# Mutating a nanobody against a DUF4326 protein from Candidatus Chloroploca

Target, a DUF4326 domain-containing protein or possibly one domain of it: MGQHRRITVVHQRAITAQPGDHYIGRPSPLGNPFVIGRDGTRAEVIARYRTWLQTHVAAGPGNRVYDELQRLRARAHQHPLRLVCWCAPLPCHGDVIAEVLRDGMPGSK

Starting binder, a 115-residue nanobody (VHH): QVQLQESGGGLVQPGGSLRLSCAASGSISSLDAIGWYRQPPGKQREWVATIFIGGFIDYADSVKGRFAISRDNAKNTVYLQMNDLKPEDTAVYYCNAFRNKRASWGQGTQVTVSS

Backbone model:
Amino acid sequence: MGQHRRITVVHQRAITAQPGDHYIGRPSPLGNPFVIGRDGTRAEVIARYRTWLQTHVAAGPGNRVYDELQRLRARAHQHPLRLVCWCAPLPCHGDVIAEVLRDGMPGSK
Amino acid sequence: QVQLQESGGGLVQPGGSLRLSCAASGSISSLDAIGWYRQPPGKQREWVATIFIGGFIDYADSVKGRFAISRDNAKNTVYLQMNDLKPEDTAVYYCNAFRNKRASWGQGTQVTVSS
Repeated sequence: MGQHRRITVVHQRAITAQPGDHYIGRPSPLGNPFVIGRDGTRAEVIARYRTWLQTHVAAGPGNRVYDELQRLRARAHQHPLRLVCWCAPLPCHGDVIAEVLRDGMPGSK
Repeated sequence: QVQLQESGGGLVQPGGSLRLSCAASGSISSLDAIGWYRQPPGKQREWVATIFIGGFIDYADSVKGRFAISRDNAKNTVYLQMNDLKPEDTAVYYCNAFRNKRASWGQGTQVTVSS
């Protein structure tokens, strides 16, 4: 495995679409099921998303969340990857996704 | 690692109810998450419901309002109450526990919703 390329989180309105763009909002597999306000502050929602994401990653292949992350990881070896959401540049679930992709996944090399 | 055993699956008519149980071999109160996934015939396994550490609960949109997850820490058991069952709920249901970035899975219990 080579080094991953740069992974950034960008706002849907801040970009002109490019081949390396991946939408991470709902209803995509990586969309955040937690809502700021309803489920806590922004920081609390992000922490809950982190546990949620890690739970699905540990579930392994055949899980839609795991499979989508593996697709993104493979693409990040080919291109700079832009994770597209509605919340950047504010902290969001996209930052958690980027962290997981950079740090690797259980059962991956 | 905690061992998990599901029970309570079966055949039920649309609109019916079932309660699934997941008995754990050890404490569930210290897990980062515990919950349910299901694998419909010929499809990928999908998330159903989870109790996260701290007691927060969330559900997949497709089951929200119909399914209720709960736990009894003293009995090391997690439950999934499934109401208003639909044919699309037909699947093998798996209990899943998550701790320290590792998942543990039960063997699964079959739920079939058919008239």

The site centers on a helical stretch of the target running from Arg48 to Ala59, with loop residues such as Phe34 nearby. In the starting complex, the binder's CDR2 places Phe52 against target Phe34, Thr51 and Trp52, and Phe56 against target Arg48. From CDR3, Phe98 covers target Gln54, Thr55 and Ala58, while Ala103 also meets Ala58. Framework residues Tyr37, Gln44, Arg45, Trp47 and Trp105 complete the binder's side of the interface.

All structures and binding outcomes here come from computer prediction, not from experiment. Numbering runs sequentially along each chain and follows no antibody scheme. Mutations are always in the binder, and each mutant is compared with the template, the best design up to that point.

## 1. F56N + A103V

This pair is predicted to diminish binding. Asn56 replaces the ring that lies against target Arg48, and Val103 adds branched bulk beside target Ala58. The mutant cannot be placed reliably, so neither new side chain's contacts are known. The starting design remains the template.

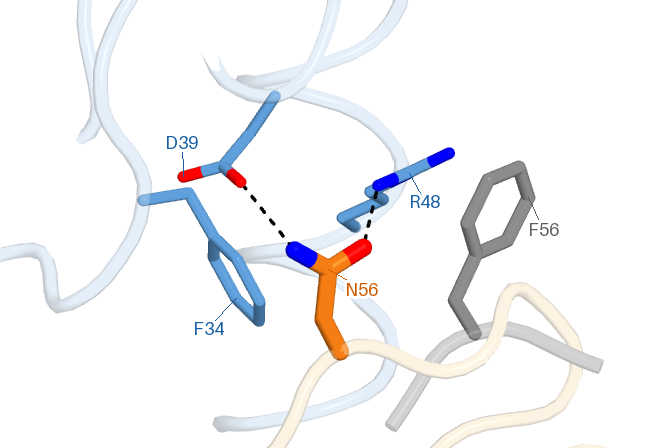
F56N near target Phe34, Asp39 and Arg48, with the old side chain in gray, the new one in orange and target residues in blue. The close-ups each come from a single predicted structure, whose polar contacts are dashed; a bond that most other predictions lack is treated as absent in the text.

## 2. F52P + K101R

Predicted affinity is much lower, and the docking is uncertain. Proline removes the ring that meets target Phe34, Thr51 and Trp52, and may also distort CDR2. That seems a likelier cause than exchanging Lys101, which only grazes target Gln54 and Ala58, for another cation.

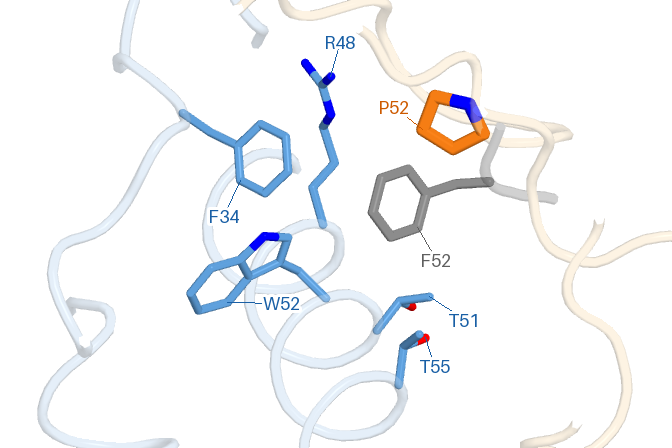
F52P with target Phe34, Arg48, Thr51, Trp52 and Thr55.

## 3. F52Y + F56Y

The modelled interaction gets weaker. Each mutation adds a hydroxyl to a contacting CDR2 ring, one by target Trp52 and the other by target Arg48. Buried hydroxyls need partners, but no dependable pose shows whether these find any.

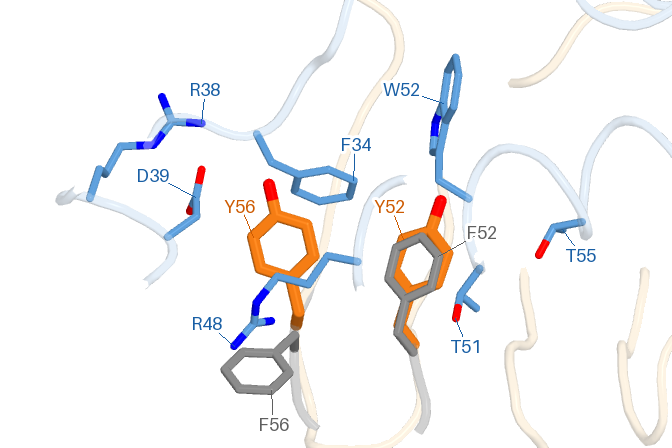
F52Y and F56Y among target Phe34, Arg38, Asp39, Arg48, Thr51, Trp52 and Thr55.

## 4. F52Y + R102V

These mutations are expected to hurt, and the binding mode is again unresolved. Binder Arg102 has no lasting target contact to lose. Tyr52, shared with the previous mutant, may suit this template poorly, though valine could also disturb CDR3. The template is still the starting design.

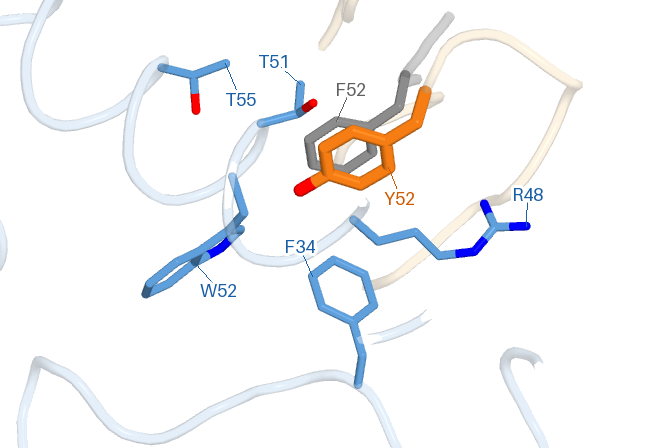
F52Y beside target Phe34, Arg48, Thr51, Trp52 and Thr55.

## 5. D32E + A103Q

This combination is predicted to boost binding. The two positions keep their contacts: Glu32 in CDR1 brushes target Thr51, and Gln103 lies against target Ala58.

The binder as a whole shifts, however. Its Phe52 gains target Thr55, and its Phe56 leaves target Arg48 for Pro33 and Trp52. Binder Arg45 and Trp105 both lose contact with target Ala59. The longer polar side chains may favor this new seating, but their contributions cannot be separated. Both enter the template.

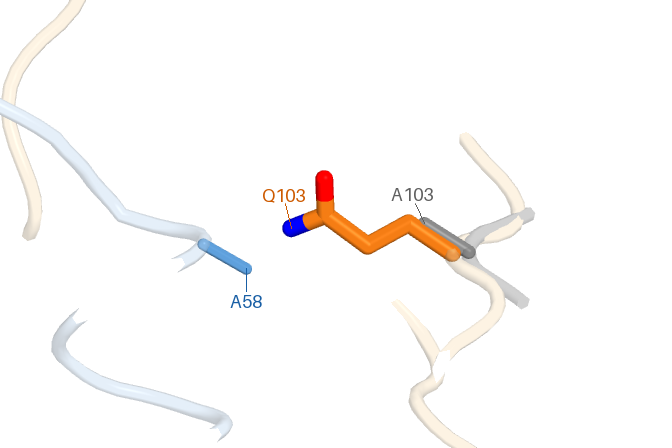
A103Q by target Ala58, with the old binder laid onto the new pose.

## 6. F52Y + F98I

Predicted affinity is higher. Tyr52 keeps the ring's contacts with target Thr51, Trp52 and Thr55 and adds a hydrogen bond to Thr55. The smaller Ile98 retains only target Gln54, giving up Thr55 and Ala58.

The pose moves again. Binder Tyr37 now rests on target Ala58 and hydrogen-bonds to the Thr55 backbone, while binder Arg45 bonds to the Ala58 backbone. Binder Phe56 loses its contacts, and binder Asp58 loses a hydrogen bond to target Trp52. Trimming position 98 may let the framework settle against the helix. Since F52Y also appears in mutants 3 and 4, its value probably depends on its surroundings. Both mutations are carried forward.

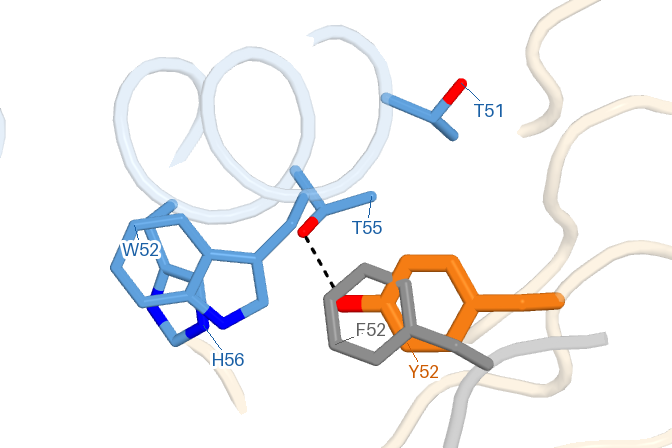
F52Y with target Thr51, Trp52, Thr55 and His56.

## 7. I53S + F56M

The pair is predicted to be neutral. Binder residue 53 hydrogen-bonds to target Arg48 through its backbone, which serine does just as isoleucine does. Met56 reaches target Phe34, where Phe56 has no stable contact, but brings no net gain. The template is unchanged.

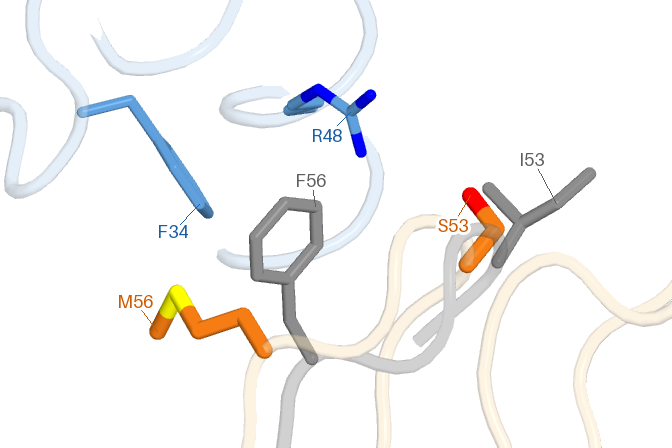
F56M and I53S near target Phe34 and Arg48.

## 8. Y52D + F56I

The modelled interaction becomes far weaker. Asp52 forms a salt bridge with target Arg48, Ile56 leans on the same arginine, and binder Thr50 meets target Thr55. Gone are the tyrosine's contacts with target Thr51, Trp52 and Thr55, and the backbone bond from binder Ile53 to Arg48. An ion pair is apparently a poor substitute for a ring covering the helix.

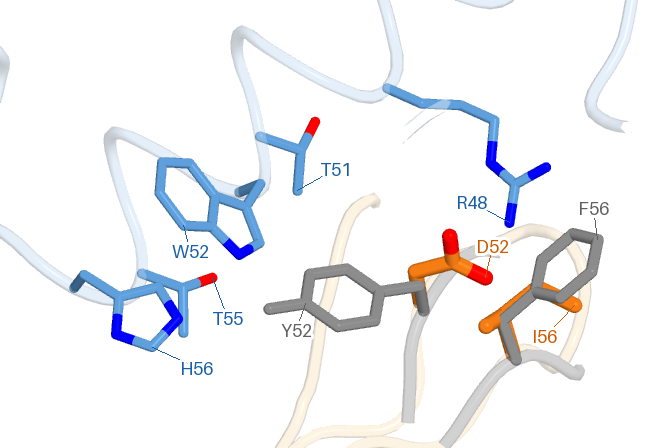
Y52D and F56I with target Arg48, Thr51, Trp52, Thr55 and His56.

## 9. L31F + I53S

Predicted affinity is essentially unchanged. Binder position 31 stays clear of the target as either leucine or phenylalanine, and Ser53 again preserves the backbone bond to target Arg48. The isoleucine side chain therefore seems dispensable. Neither mutation is kept.

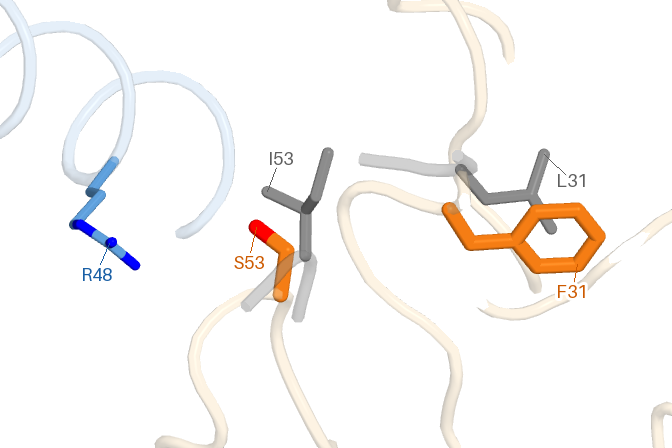
I53S and L31F, shown with target Arg48.

## 10. F56Y + Q103R

This mutant is predicted to be strongly deleterious, and it has no trustworthy pose. In the template, Phe56 makes no consistent contact and Gln103 only skims target Gln54, Ala58 and Gly107, so lost contacts explain little. Arg103 might be unwelcome because it adds positive charge facing an arginine-bearing helix.

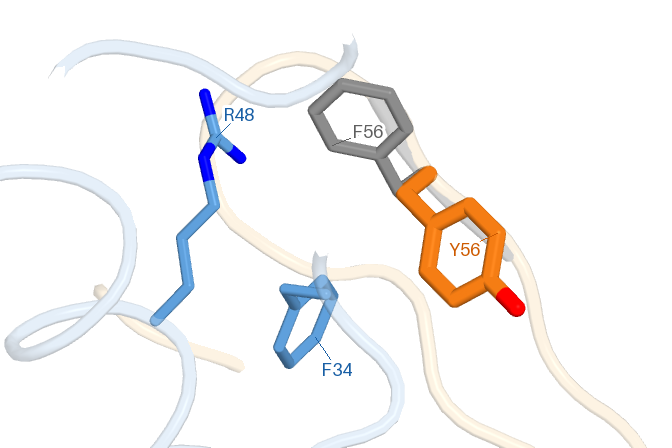
F56Y near target Phe34 and Arg48, with the mutant laid onto the template's pose.

## 11. A33S + K101M

Predicted binding falls sharply, leaving the complex ill-defined. Binder Lys101 bonds through its backbone to target Gln54 but sits close to the like-charged target Arg50, so methionine might have offered relief. Any such benefit could be masked by Ser33, which puts a hydroxyl where alanine lightly meets target Thr51 and Thr55.

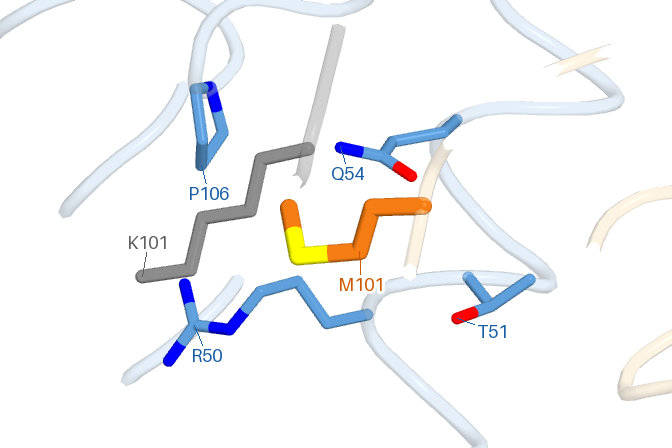
K101M among target Arg50, Thr51, Gln54 and Pro106.

## 12. Y52R + I98L

The two changes are expected to hurt badly. Arg52 substitutes a flexible cation for the ring on target Thr51, Trp52 and Thr55, within reach of target Arg48. Leu98 is a milder change to the side chain on target Gln54. Arginine is the more plausible cause, though the pose is too uncertain to tell.

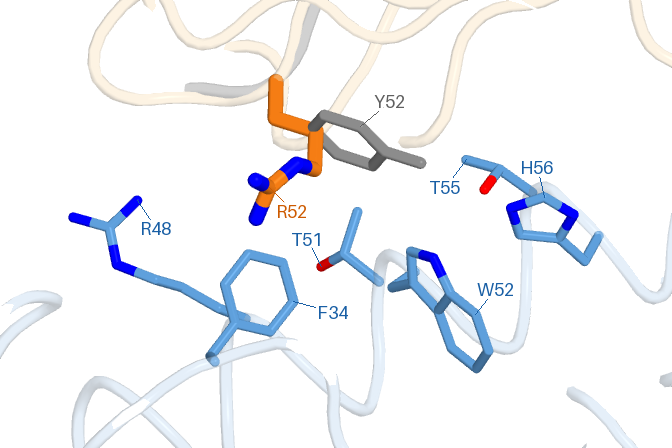
Y52R with target Phe34, Arg48, Thr51, Trp52, Thr55 and His56, the mutant laid onto the template's pose.

## 13. Y52I + F56P

Predicted affinity drops steeply, and no clear binding mode emerges. Ile52 is hydrophobic but lacks both the flat face that covers target Trp52 and the hydroxyl that bonds to target Thr55. Pro56 may additionally strain the CDR2 backbone.

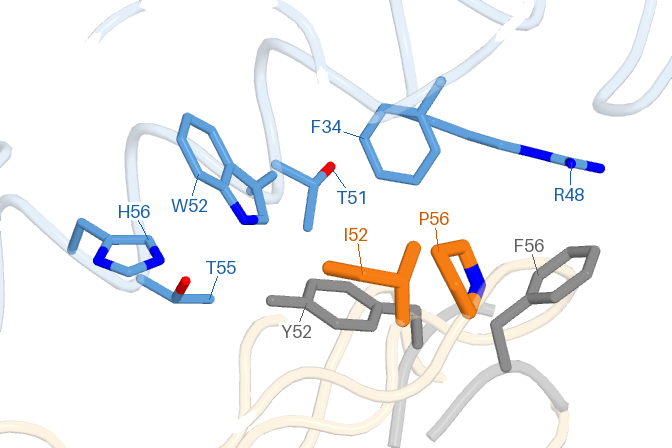
Y52I and F56P beside target Phe34, Arg48, Thr51, Trp52, Thr55 and His56.

## 14. A33S + I53W

This pair is predicted to diminish binding greatly. The contacts do not explain it: Ser33 still grazes target Thr51 and Thr55, while Trp53 keeps the backbone bond to target Arg48 and adds side-chain contact with it. A33S is shared with mutant 11, which makes it suspect, although the bulk of tryptophan could matter too.

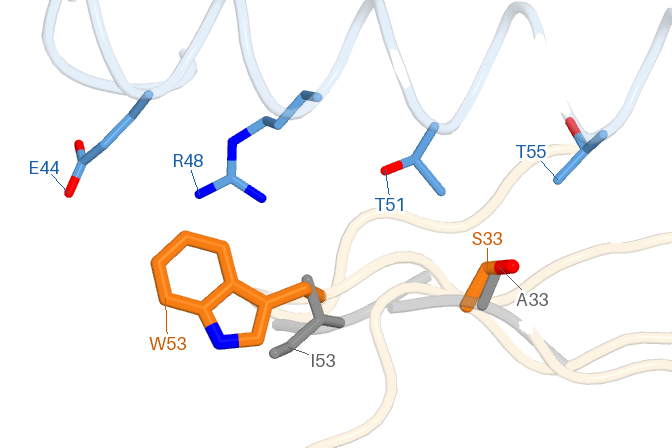
I53W and A33S with target Glu44, Arg48, Thr51 and Thr55.

## 15. T50Y + Y52W

The modelled interaction is much weaker. Locally, contact grows: binder Tyr50 presses on target Thr55, which threonine only brushes, and binder Trp52 adds target Phe34 to the tyrosine's partners, though without the hydrogen bond.

The binder also shifts. Its Phe56 and Asp61 pick up target Pro33 and Arg64, respectively, but its Tyr37 loses target Ala58, Ala59 and the bond to the Thr55 backbone. The two larger rings probably lever the framework off the helix.

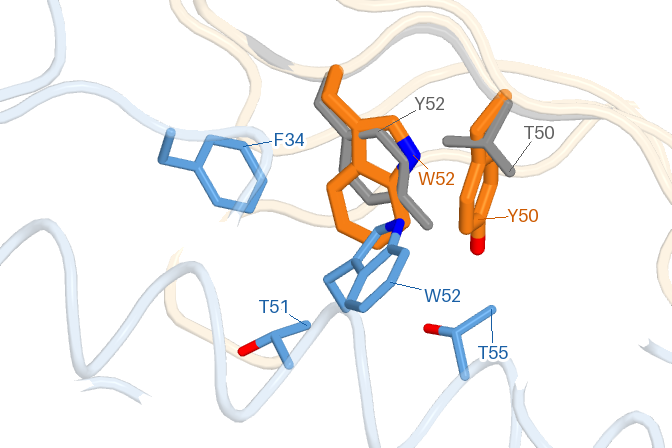
Y52W and T50Y near target Phe34, Thr51, Trp52 and Thr55, with the old binder laid onto the new pose.

## 16. T50W + Y52R

A large loss of affinity is predicted, with no reliable placement of the binder. Arg52 again removes the ring from target Thr51, Trp52 and Thr55, and Trp50 may crowd the space beside target Thr55.

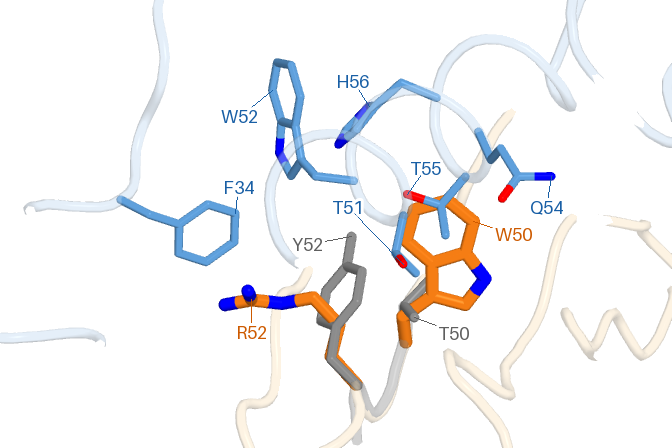
Y52R and T50W with target Phe34, Thr51, Trp52, Gln54, Thr55 and His56, the mutant laid onto the template's pose.

## 17. T50S + Y52H

These mutations are predicted to be highly deleterious, and the pose is unresolved. Ser50 removes just a methyl group near target Thr55. His52 keeps a ring, but a smaller and more polar one that may cover target Thr51 and Trp52 poorly.

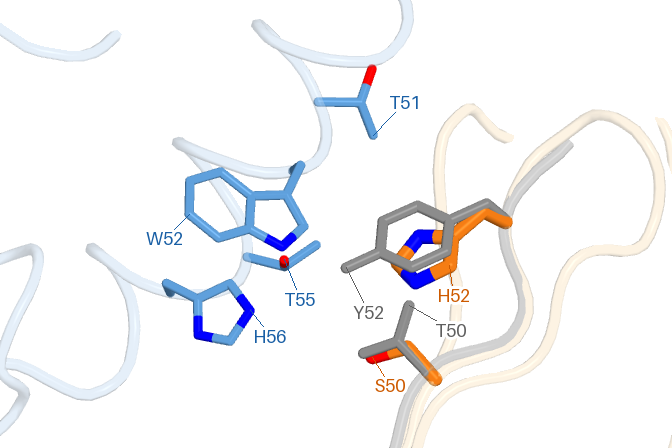
Y52H and T50S by target Thr51, Trp52, Thr55 and His56, with the mutant laid onto the template's pose.

## 18. Y52H + F56L

Predicted binding is far weaker, again without a settled pose. Leu56 replaces a side chain with no firm target contact. With a similar result alongside two different mutations, His52 is the likely liability. The template remains mutant 6.

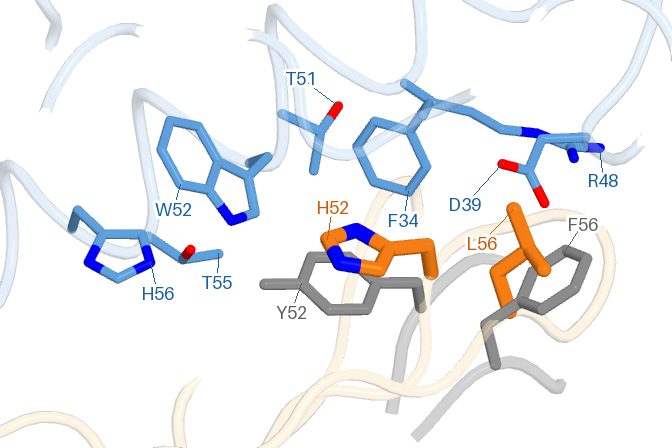
Y52H and F56L among target Phe34, Asp39, Arg48, Thr51, Trp52, Thr55 and His56.

## 19. D58E + K101Q

This pair is expected to help. Binder Asp58 has no steady partner in the template, whereas glutamate, one methylene longer, hydrogen-bonds to target Trp52 and His56. Gln101 keeps the backbone bond to target Gln54, removes the positive charge near target Arg50 and rests against target Pro106.

Binder Thr50 also closes onto target Thr55, while binder Tyr52 loses its hydrogen bond to that residue, suggesting that the ring matters more than the hydroxyl. Either mutation could account for the gain, and both are kept.

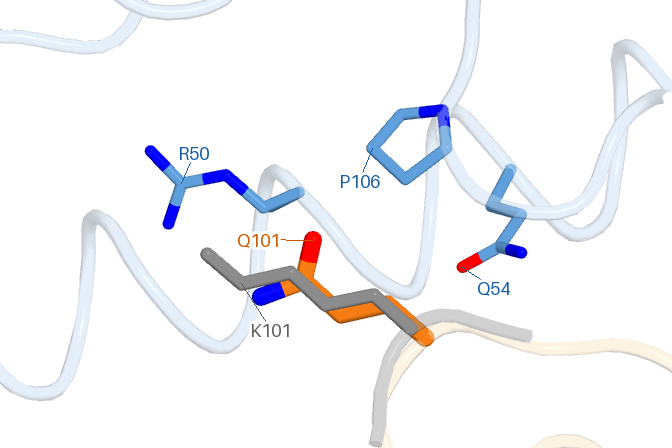
K101Q with target Arg50, Gln54 and Pro106.

## The final design

Mutant 19 is the best design overall, carrying D32E + F52Y + D58E + F98I + K101Q + A103Q. Its predicted binding is far stronger than that of the starting nanobody, and its interface is modelled with confidence.

Final sequence: QVQLQESGGGLVQPGGSLRLSCAASGSISSLEAIGWYRQPPGKQREWVATIYIGGFIEYADSVKGRFAISRDNAKNTVYLQMNDLKPEDTAVYYCNAIRNQRQSWGQGTQVTVSS

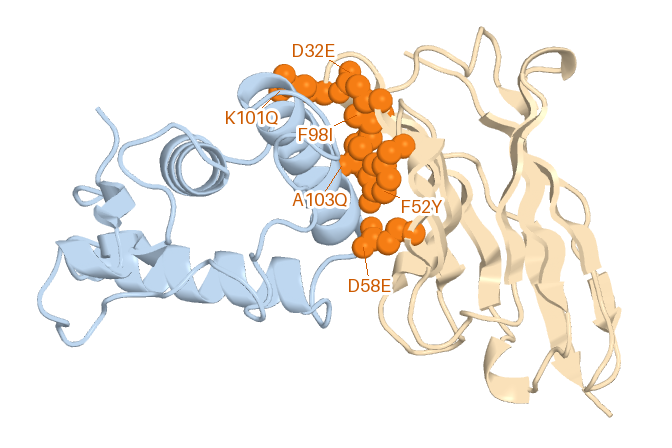
The final complex, with the target in pale blue, the binder in pale orange and the side chains that differ from the start as orange spheres.

## What this target wants from a binder

The predictions favor close coverage of the target helix from Arg48 to Ala59. At its center, binder position 52 is best served by a six-membered aromatic ring over target Thr51, Trp52 and Thr55, with tyrosine in the best design. Beside it, a modest Thr50 meets target Thr55 and Glu32 meets target Thr51. The framework carries the far end: binder Tyr37 and Arg45 bond to the helix backbone, while Trp47 and Trp105 lie against target His56 and Ala58, respectively.

Around this core, the favored designs use long polar side chains. Binder Glu58 reaches target Trp52 and His56, and uncharged Gln101 and Gln103 join the compact Ile98 around target Gln54. Binder position 53 works through its backbone and tolerates serine, while position 56, on target Phe34, tolerates methionine. Because mutations come in pairs, these individual preferences are inferences.

The predictions argue against charged, aliphatic, proline or histidine replacements at binder position 52, and against enlarging positions 50 and 52 together. Serine at 33 and arginine at 101 or 103 also warrant caution. Extra contacts are no guarantee of higher predicted affinity, especially when they come at the cost of the central ring or the framework's hold on the helix.